# Editing a minibinder against a thioredoxin-like protein

The starting design is a 78-residue minibinder that rests its third helix and a loop against its target, a thioredoxin-like fold domain-containing protein from organismal metagenomes. All structures and effects on binding described here are computed estimates, not measurements.

Target sequence: MTSFVSKNKPTTGLNLGDLAPDFCIRNISTEQPVHDLSDMQGHYVLLSFWASYDAHSRMRNACISNVLRLATPKNVELVSISFDEYQSVFQETIRKDRIVTPTCFVETKGTSSDLFKKYRLNRGFTNYLLDGNGVIIAKDLTAADLSAYLN

Starting design: NEDNDKFRKILENTSVEDEESLKKFARSFIELVEFAPDVEKEIVDEFISLLRVSMMDLYGKDGLTTEEVIELAEKIAQ

Here is the predicted structure of the unmutated complex.
């Protein structure tokens, strides 16, 4: 038995084929814990990281939200996470961008949050598509990429 | 204190959807800066953050520094 290599178990990381690092999903308004990302297994999960002050990631998050709303895929969940430092800024932004997803919250520690560091977002905001086992199967998708993927 | 409570309530009740509401909000910020110097830095920074996003949304001003946000707010407030 080969004990040093688990060919059937992905390691935690940010590359295609890696198990996405786990984190706590939080309430949209209170930031209180709701459940973990790993509790969403059995679904495809699109992780979208953005901030209101970052026009590119903000626009992509809004477009992705709209694609999923229109396509209504049965097993794809959007997890939308802002790194704005103020709940008020986050709430105004999602209202203006019409973000309609059950899982959306803000990390008000911003760039100092453990989640920001864990996902290496100092290199830029991005997104990840996870399969039902939490494995990264695509990253840095545009709304057009996602739309083609869903068809 | 009383100034912290006043400006925190303004932040809690503000929705900046158009130029009229941006002007009103900018005027509140100028009042804070000119007449309430002892207000918590967190409250000042939150005002600046909301101004920055609103200026991006309404005027297409992206990437403004804190100084640029303040200067534009002064002009908007008149």
């Amino acid at each position: 038995m080969t004990s040093f290599v688990s060919k059937n178990k992905p390691t935690t990381g940010l590359n295609l084929g890696d198990l996405a690092p786990d984190f706590c999903i939080r309430n949209i308004s209170t930031e209180q814990p709701v459940h973990d990302l790993s509790d969403m297994q059995g679904h495809y999960v699109l992780l979208s990281f953005w901030a209101s002050y970052d026009a590119h990631s903000r626009m992509r998050n809004a477009c992705i939200s709209n694609v999923l709303r229109l396509a209504t895929p049965k097993n794809v969940e959007l997890v939308s996470i802002s790194f704005d430092e103020y709940q008020s800024v986050f709430q105004e932004t999602i209202r203006k961008d019409r973000i309609v997803t059950p899982t959306c919250f803000v990390e008000t520690k911003g760039t100092s949050s453990d989640l920001f560091k864990k996902y290496r977002l100092n290199r830029g905001f991005t997104n990840y598509l996870l399969d039902g086992n939490g494995v990264i199967i695509a990253k840095d998708l545009t709304a057009a990429d996602l739309s083609a993927y869903l068809n | 204190n009383e100034d912290n409570d006043k400006f925190r309530k303004i932040l809690e009740n503000t929705s900046v959807e158009d130029e009229e509401s941006l002007k009103k909000f900018a005027r509140s910020f100028i009042e804070l800066v000119e007449f309430a110097p002892d207000v918590e830095k967190e409250i000042v920074d939150e005002f600046i953050s909301l101004l920055r996003v609103s200026m991006m949304d309404l005027y297409g001003k992206d990437g403004l520094t804190t100084e640029e946000v303040i200067e534009l707010a002064e002009k908007i407030a008149q």

Along binder helix 3, E42, E46 and S49 lie against target Y86, and E46 hydrogen-bonds to target S88. Binder L50 meets target V89, binder V53 meets target S52, and binder M56 covers target A55 and R58. Binder D57 forms salt bridges with target R58 and K96.

In the binder's loop, S15 hydrogen-bonds to target E92 and R95, the V16 backbone bonds to target K96, and E17 pairs with target R95. Each mutant is made from, and compared with, the best binder so far, called the parent sequence.

## 1. E17D

Binder E17 lies against target R95 in a salt bridge. E17D is predicted to enhance affinity and is carried forward. The shorter aspartate keeps the bridge, but sits near the like-charged target E92, and binder S15 loses its bond to R95. These contacts do not explain the gain.

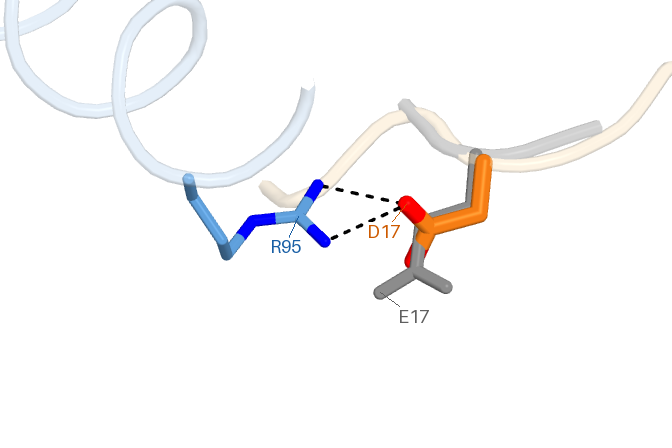
E17D beside target R95, with the old side chain gray, the new one orange and target residues blue. Each close-up shows one of several predicted models, with close polar atoms joined by dashes; some don't hold up in repeat predictions, and the text doesn't count them.

## 2. D17H+E42I

Binder D17 pairs with target R95, while binder E42 now only grazes target Y86. The modelled grip of D17H+E42I loosens greatly, and the parent sequence stands. The mutant cannot be placed reliably on the target. Removing the charge opposite R95 is a plausible cause, but either edit could be responsible.

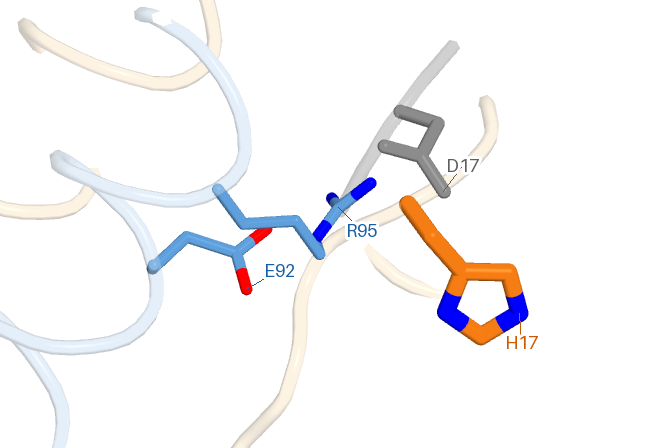
D17H with target E92 and R95.

## 3. T14V+D62E

Binder T14 brushes target E92, and binder D62 brushes target Y53 and A55. With T14V+D62E, the design is predicted to be a much stronger binder, and both edits are kept.

The new side chains still make little contact. However, binder S15 switches its hydrogen bond from target E92 to R95, the binder V16 backbone gains one to E92, and binder M56 leaves target R58. A better-seated loop may explain the gain, though neither edit can be credited alone.

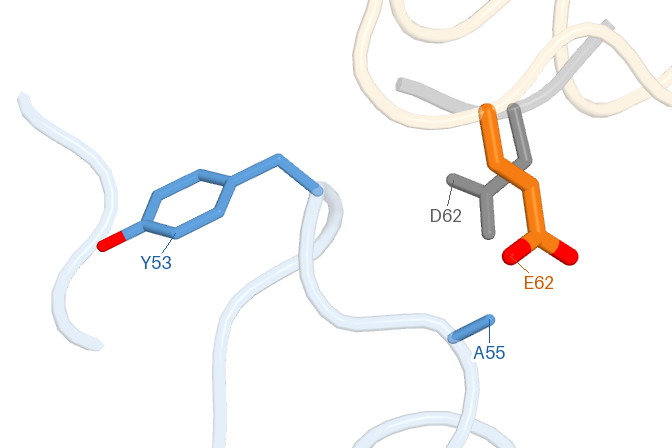
D62E with target Y53 and A55.

## 4. E42K

Binder E42 makes only glancing contact with target Y86. Introducing E42K compromises predicted affinity, so it is dropped. Lysine lies more fully against the ring, which does not account for the loss. The charge reversal may be unfavorable here.

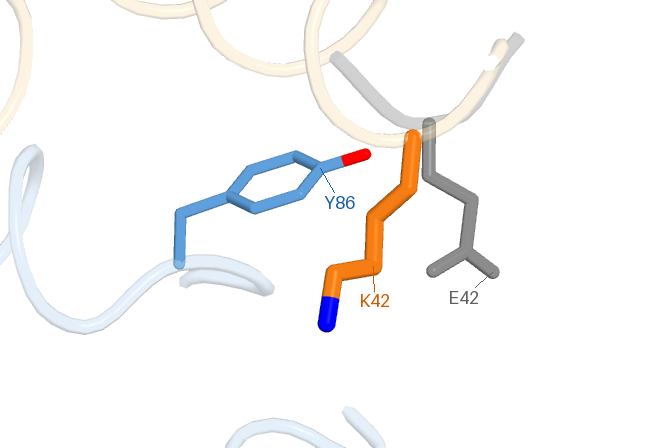
E42K with target Y86.

## 5. V53F+D57Y

Binder V53 rests on target S52, and binder D57 bridges target R58 and K96. The computed effect of V53F+D57Y is a large decrease in binding, and neither edit is kept.

Phenylalanine reaches target S52, R58, E92, T93 and K96, while tyrosine leans on K96. Binder D17 gains a salt bridge to target K96, but both bridges from position 57 vanish, as does the bond from binder S15 to target R95. The aromatic bulk probably cannot replace those polar interactions and may crowd the site.

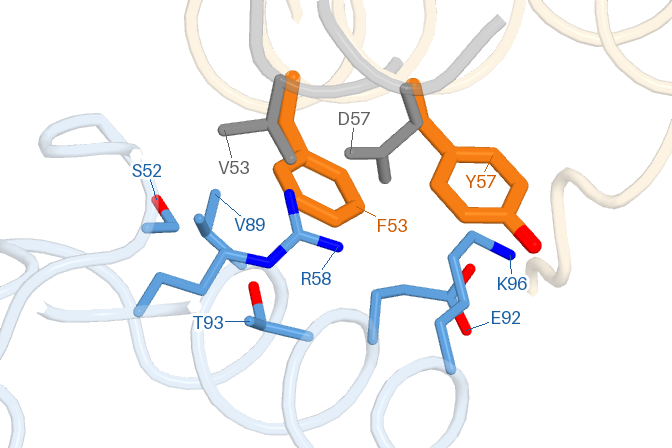
V53F+D57Y with target S52, R58, V89, E92, T93 and K96.

## 6. V16E

Binder V16 hydrogen-bonds through its backbone to target E92 and K96. V16E is predicted to reduce affinity, so valine stays. Only the bond to K96 survives. Another negative charge near target E92 may shift the loop, which would let a side-chain edit disturb a backbone contact.

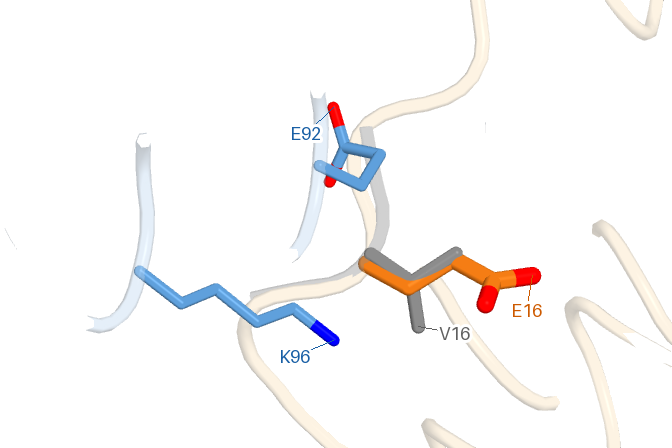
V16E with target E92 and K96.

## 7. E62Y

Binder E62 lightly touches target A55. The predicted grip of E62Y loosens, and the edit is discarded. Tyrosine settles against A55, but binder V53 loses contact with target S52. Accommodating the ring may displace helix 3.

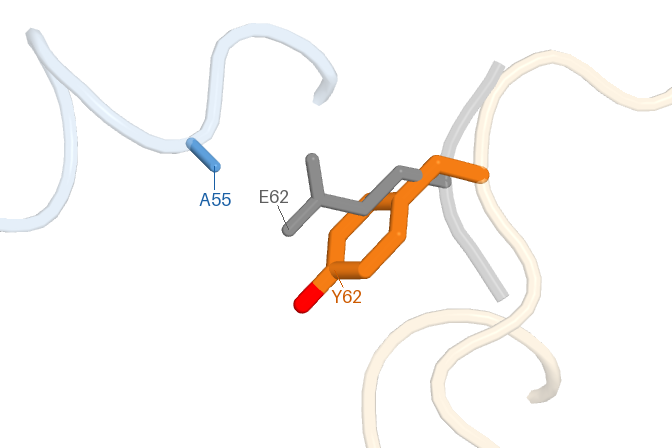
E62Y with target A55.

## 8. E46S+S54A

Binder E46 lies on target Y86 and bonds to target S88, while binder S54 grazes target K96. E46S+S54A is expected to be a much weaker binder than the parent sequence, which is retained.

The new serine scarcely reaches the target. Binder D45 picks up contact with target Y86, including a hydrogen bond, but binder S49 and L50 lose their packing on target Y86 and S88, respectively. Lost bulk at position 46 is a likely cause, although S54A may contribute.

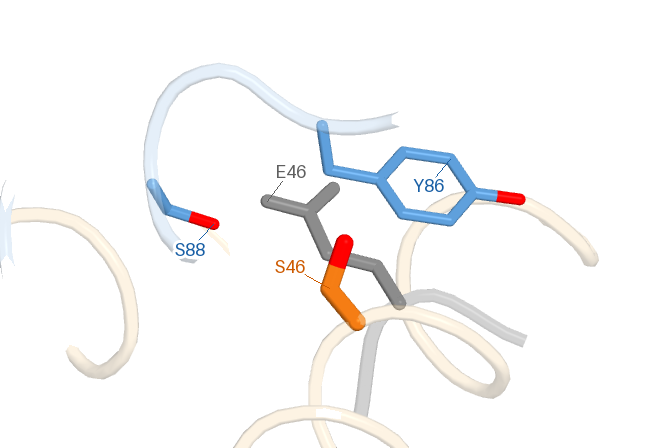
E46S with target Y86 and S88.

## 9. D45L+L50T

Binder D45 skims target Y86, and binder L50 nestles against target S88, V89 and E92. Introducing D45L+L50T severely compromises computed affinity, and both edits are dropped.

Binder L45 remains peripheral and binder M56 gains contact with target A55, but threonine only grazes target V89. It is probably too short to fill leucine's space, and its branching suits a helix poorly, though its effect is not isolated.

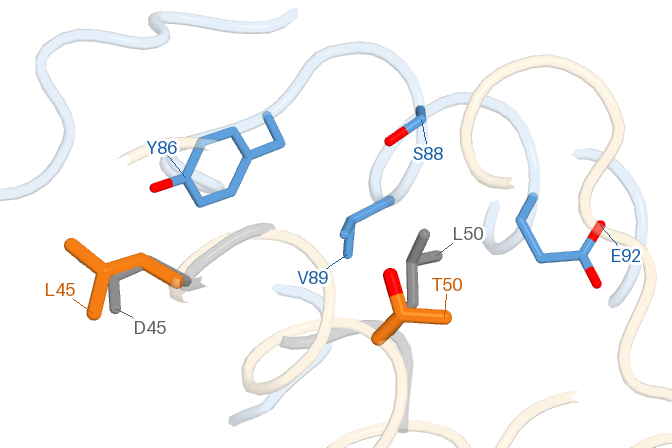
D45L+L50T with target Y86, S88, V89 and E92.

## 10. V14Q

Binder V14 has marginal contact with target E92. The predicted effect of V14Q is a large decrease in binding, so valine remains. Glutamine touches E92 just as lightly, while binder S15 loses its bond to target R95 and binder L50 leaves target S88. Valine may matter chiefly by shaping the loop.

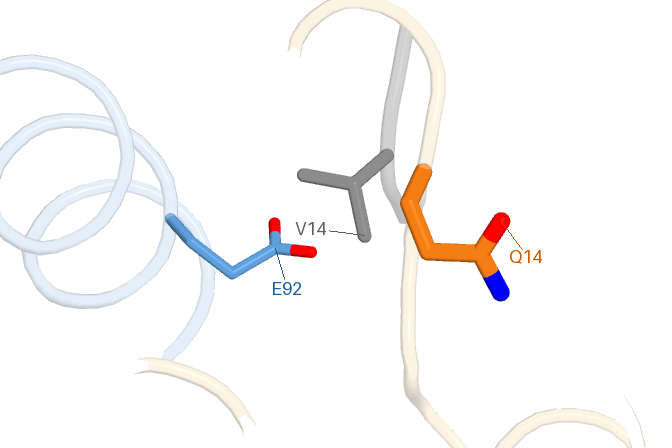
V14Q with target E92.

## 11. D57E

Binder D57 pairs with target R58 and K96. D57E is predicted to reduce affinity and is not kept. Glutamate preserves both salt bridges and adds packing against both partners, so the contacts offer no clear explanation. Its longer, more flexible chain may cost more to hold in place.

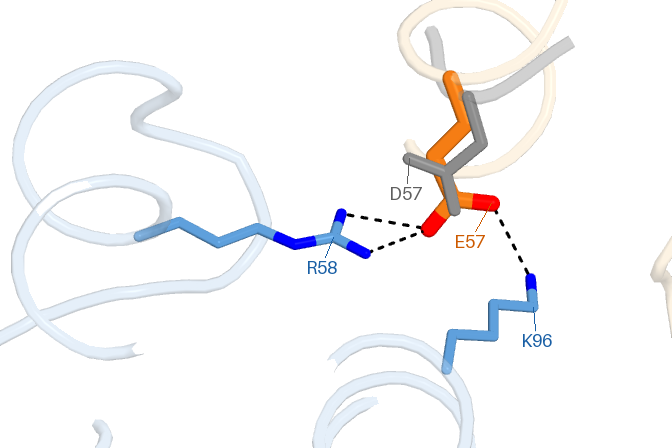
D57E with target R58 and K96.

## 12. L11I

L11, in binder helix 1, scarcely reaches target S88. The modelled grip of L11I tightens, and this mutant becomes the parent sequence. Isoleucine makes the same faint contact, leaving the gain unexplained. A subtle change in the binder's own packing is one possibility.

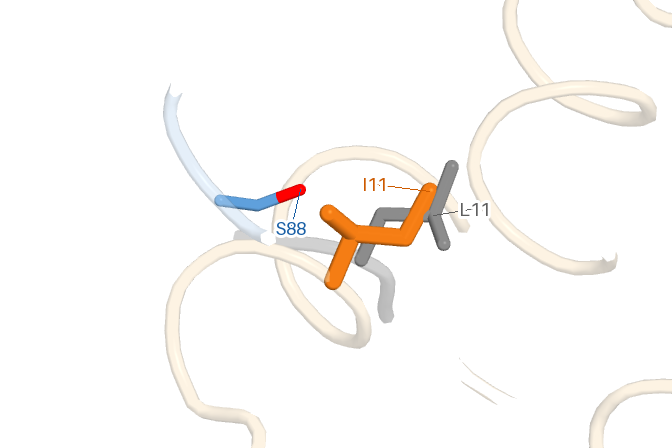
L11I with target S88.

## 13. L50H+T66N

Binder L50 rests on target S88 and V89, while T66, in binder helix 4, has no lasting target contact. L50H+T66N is predicted to be a stronger binder, and both edits are carried forward.

Histidine keeps the packing and adds a hydrogen bond to target S88, and binder M56 gains contact with target A55. Histidine's combination of bulk and polarity may suit this patch. Binder N66 stays off the interface, but an indirect contribution cannot be excluded.

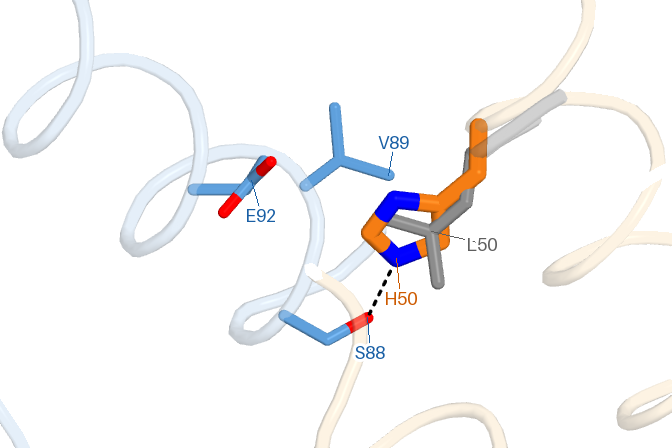
L50H with target S88, V89 and E92.

## 14. V14R

Binder V14 now lies against target E92. Introducing V14R compromises predicted affinity, and the parent sequence stands. Arginine forms a salt bridge with E92 and bonds to the backbone of target S88, yet binder S15 loses its bond to target R95. As with glutamine, a disturbed loop may be the cost.

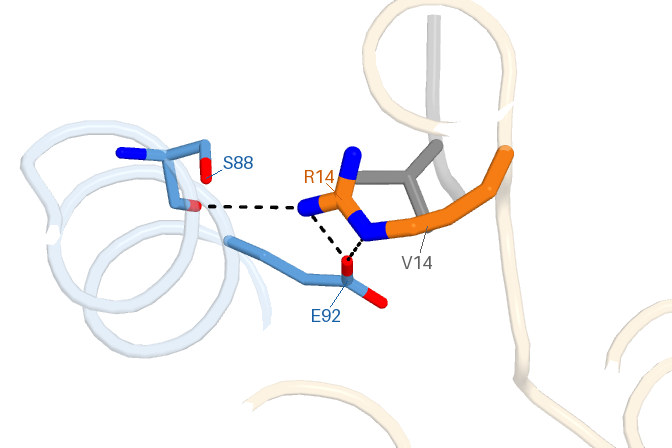
V14R with target S88 and E92.

## 15. E46I

Binder E46 contacts target Y86 and hydrogen-bonds to target S88. Computed binding is essentially unchanged by E46I, so glutamate stays.

Isoleucine gives up the hydrogen bond but still covers Y86. Binder D45 joins it there, and binder H50 gains packing and a hydrogen bond with target E92. Alongside the serine mutant, this suggests that bulk matters more than charge here, although the new contacts may compensate.

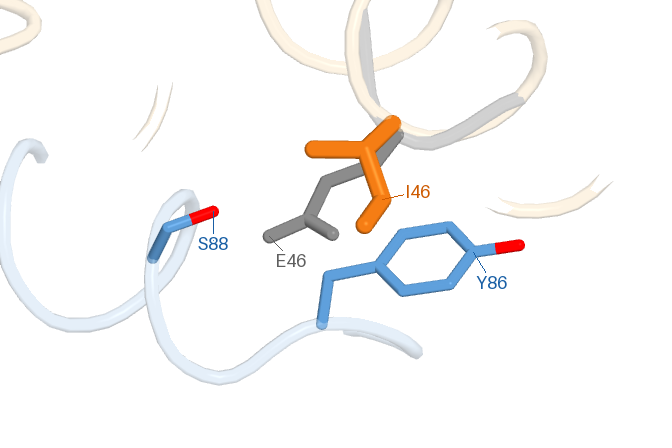
E46I with target Y86 and S88.

## 16. E62G

Binder E62 brushes target Y53 and A55. E62G is predicted to roughly preserve affinity and is not adopted. Glycine makes no persistent contact, and binder V14 loses its packing on target E92. The glutamate side chain therefore seems to contribute little directly.

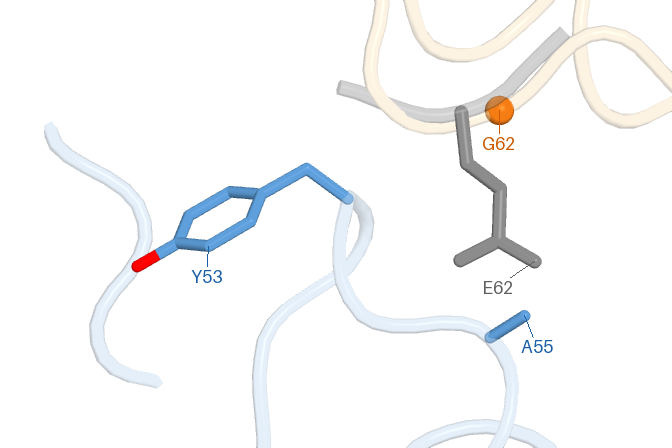
E62G with target Y53 and A55.

## What the target wants from a binder

The best design is mutant 13, which carries L11I+T14V+E17D+L50H+D62E+T66N. Its interface is confidently modelled, and it is predicted to bind far better than the starting design.

Final design: NEDNDKFRKIIENVSVDDEESLKKFARSFIELVEFAPDVEKEIVDEFISHLRVSMMDLYGKEGLTNEEVIELAEKIAQ

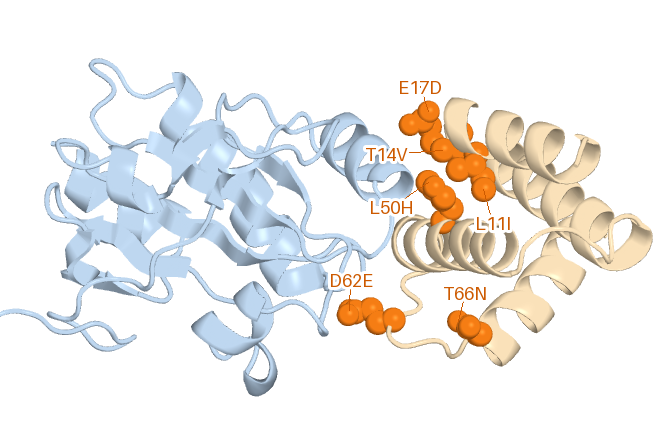
The final complex, with the target pale blue, the binder pale orange and side chains that differ from the start as orange spheres.

The predictions favor a binder loop fitted to target E92, R95 and K96. It uses compact valine at 14, hydrogen bonds from S15 and the V16 backbone, and aspartate at 17 opposite target R95. Isoleucine is preferred to leucine at nearby binder position 11.

On binder helix 3, they favor E42, S49 and a substantial side chain at 46, either glutamate or isoleucine, around target Y86. Binder position 50 appears to need enough bulk to cover target S88 and V89, with histidine also offering a hydrogen bond. Farther along, the favored combination is a modest valine at 53 and a short acid at 57 to bridge target R58 and K96.

The predictions disfavor long polar residues at binder position 14, glutamate at 16 or 57, lysine at 42 and tyrosine at 62. Paired edits also caution against shrinking 46 or 50 and placing aromatics at 53 and 57. Several mutants gain contacts yet lose predicted affinity, so any new contact should be weighed against those it displaces.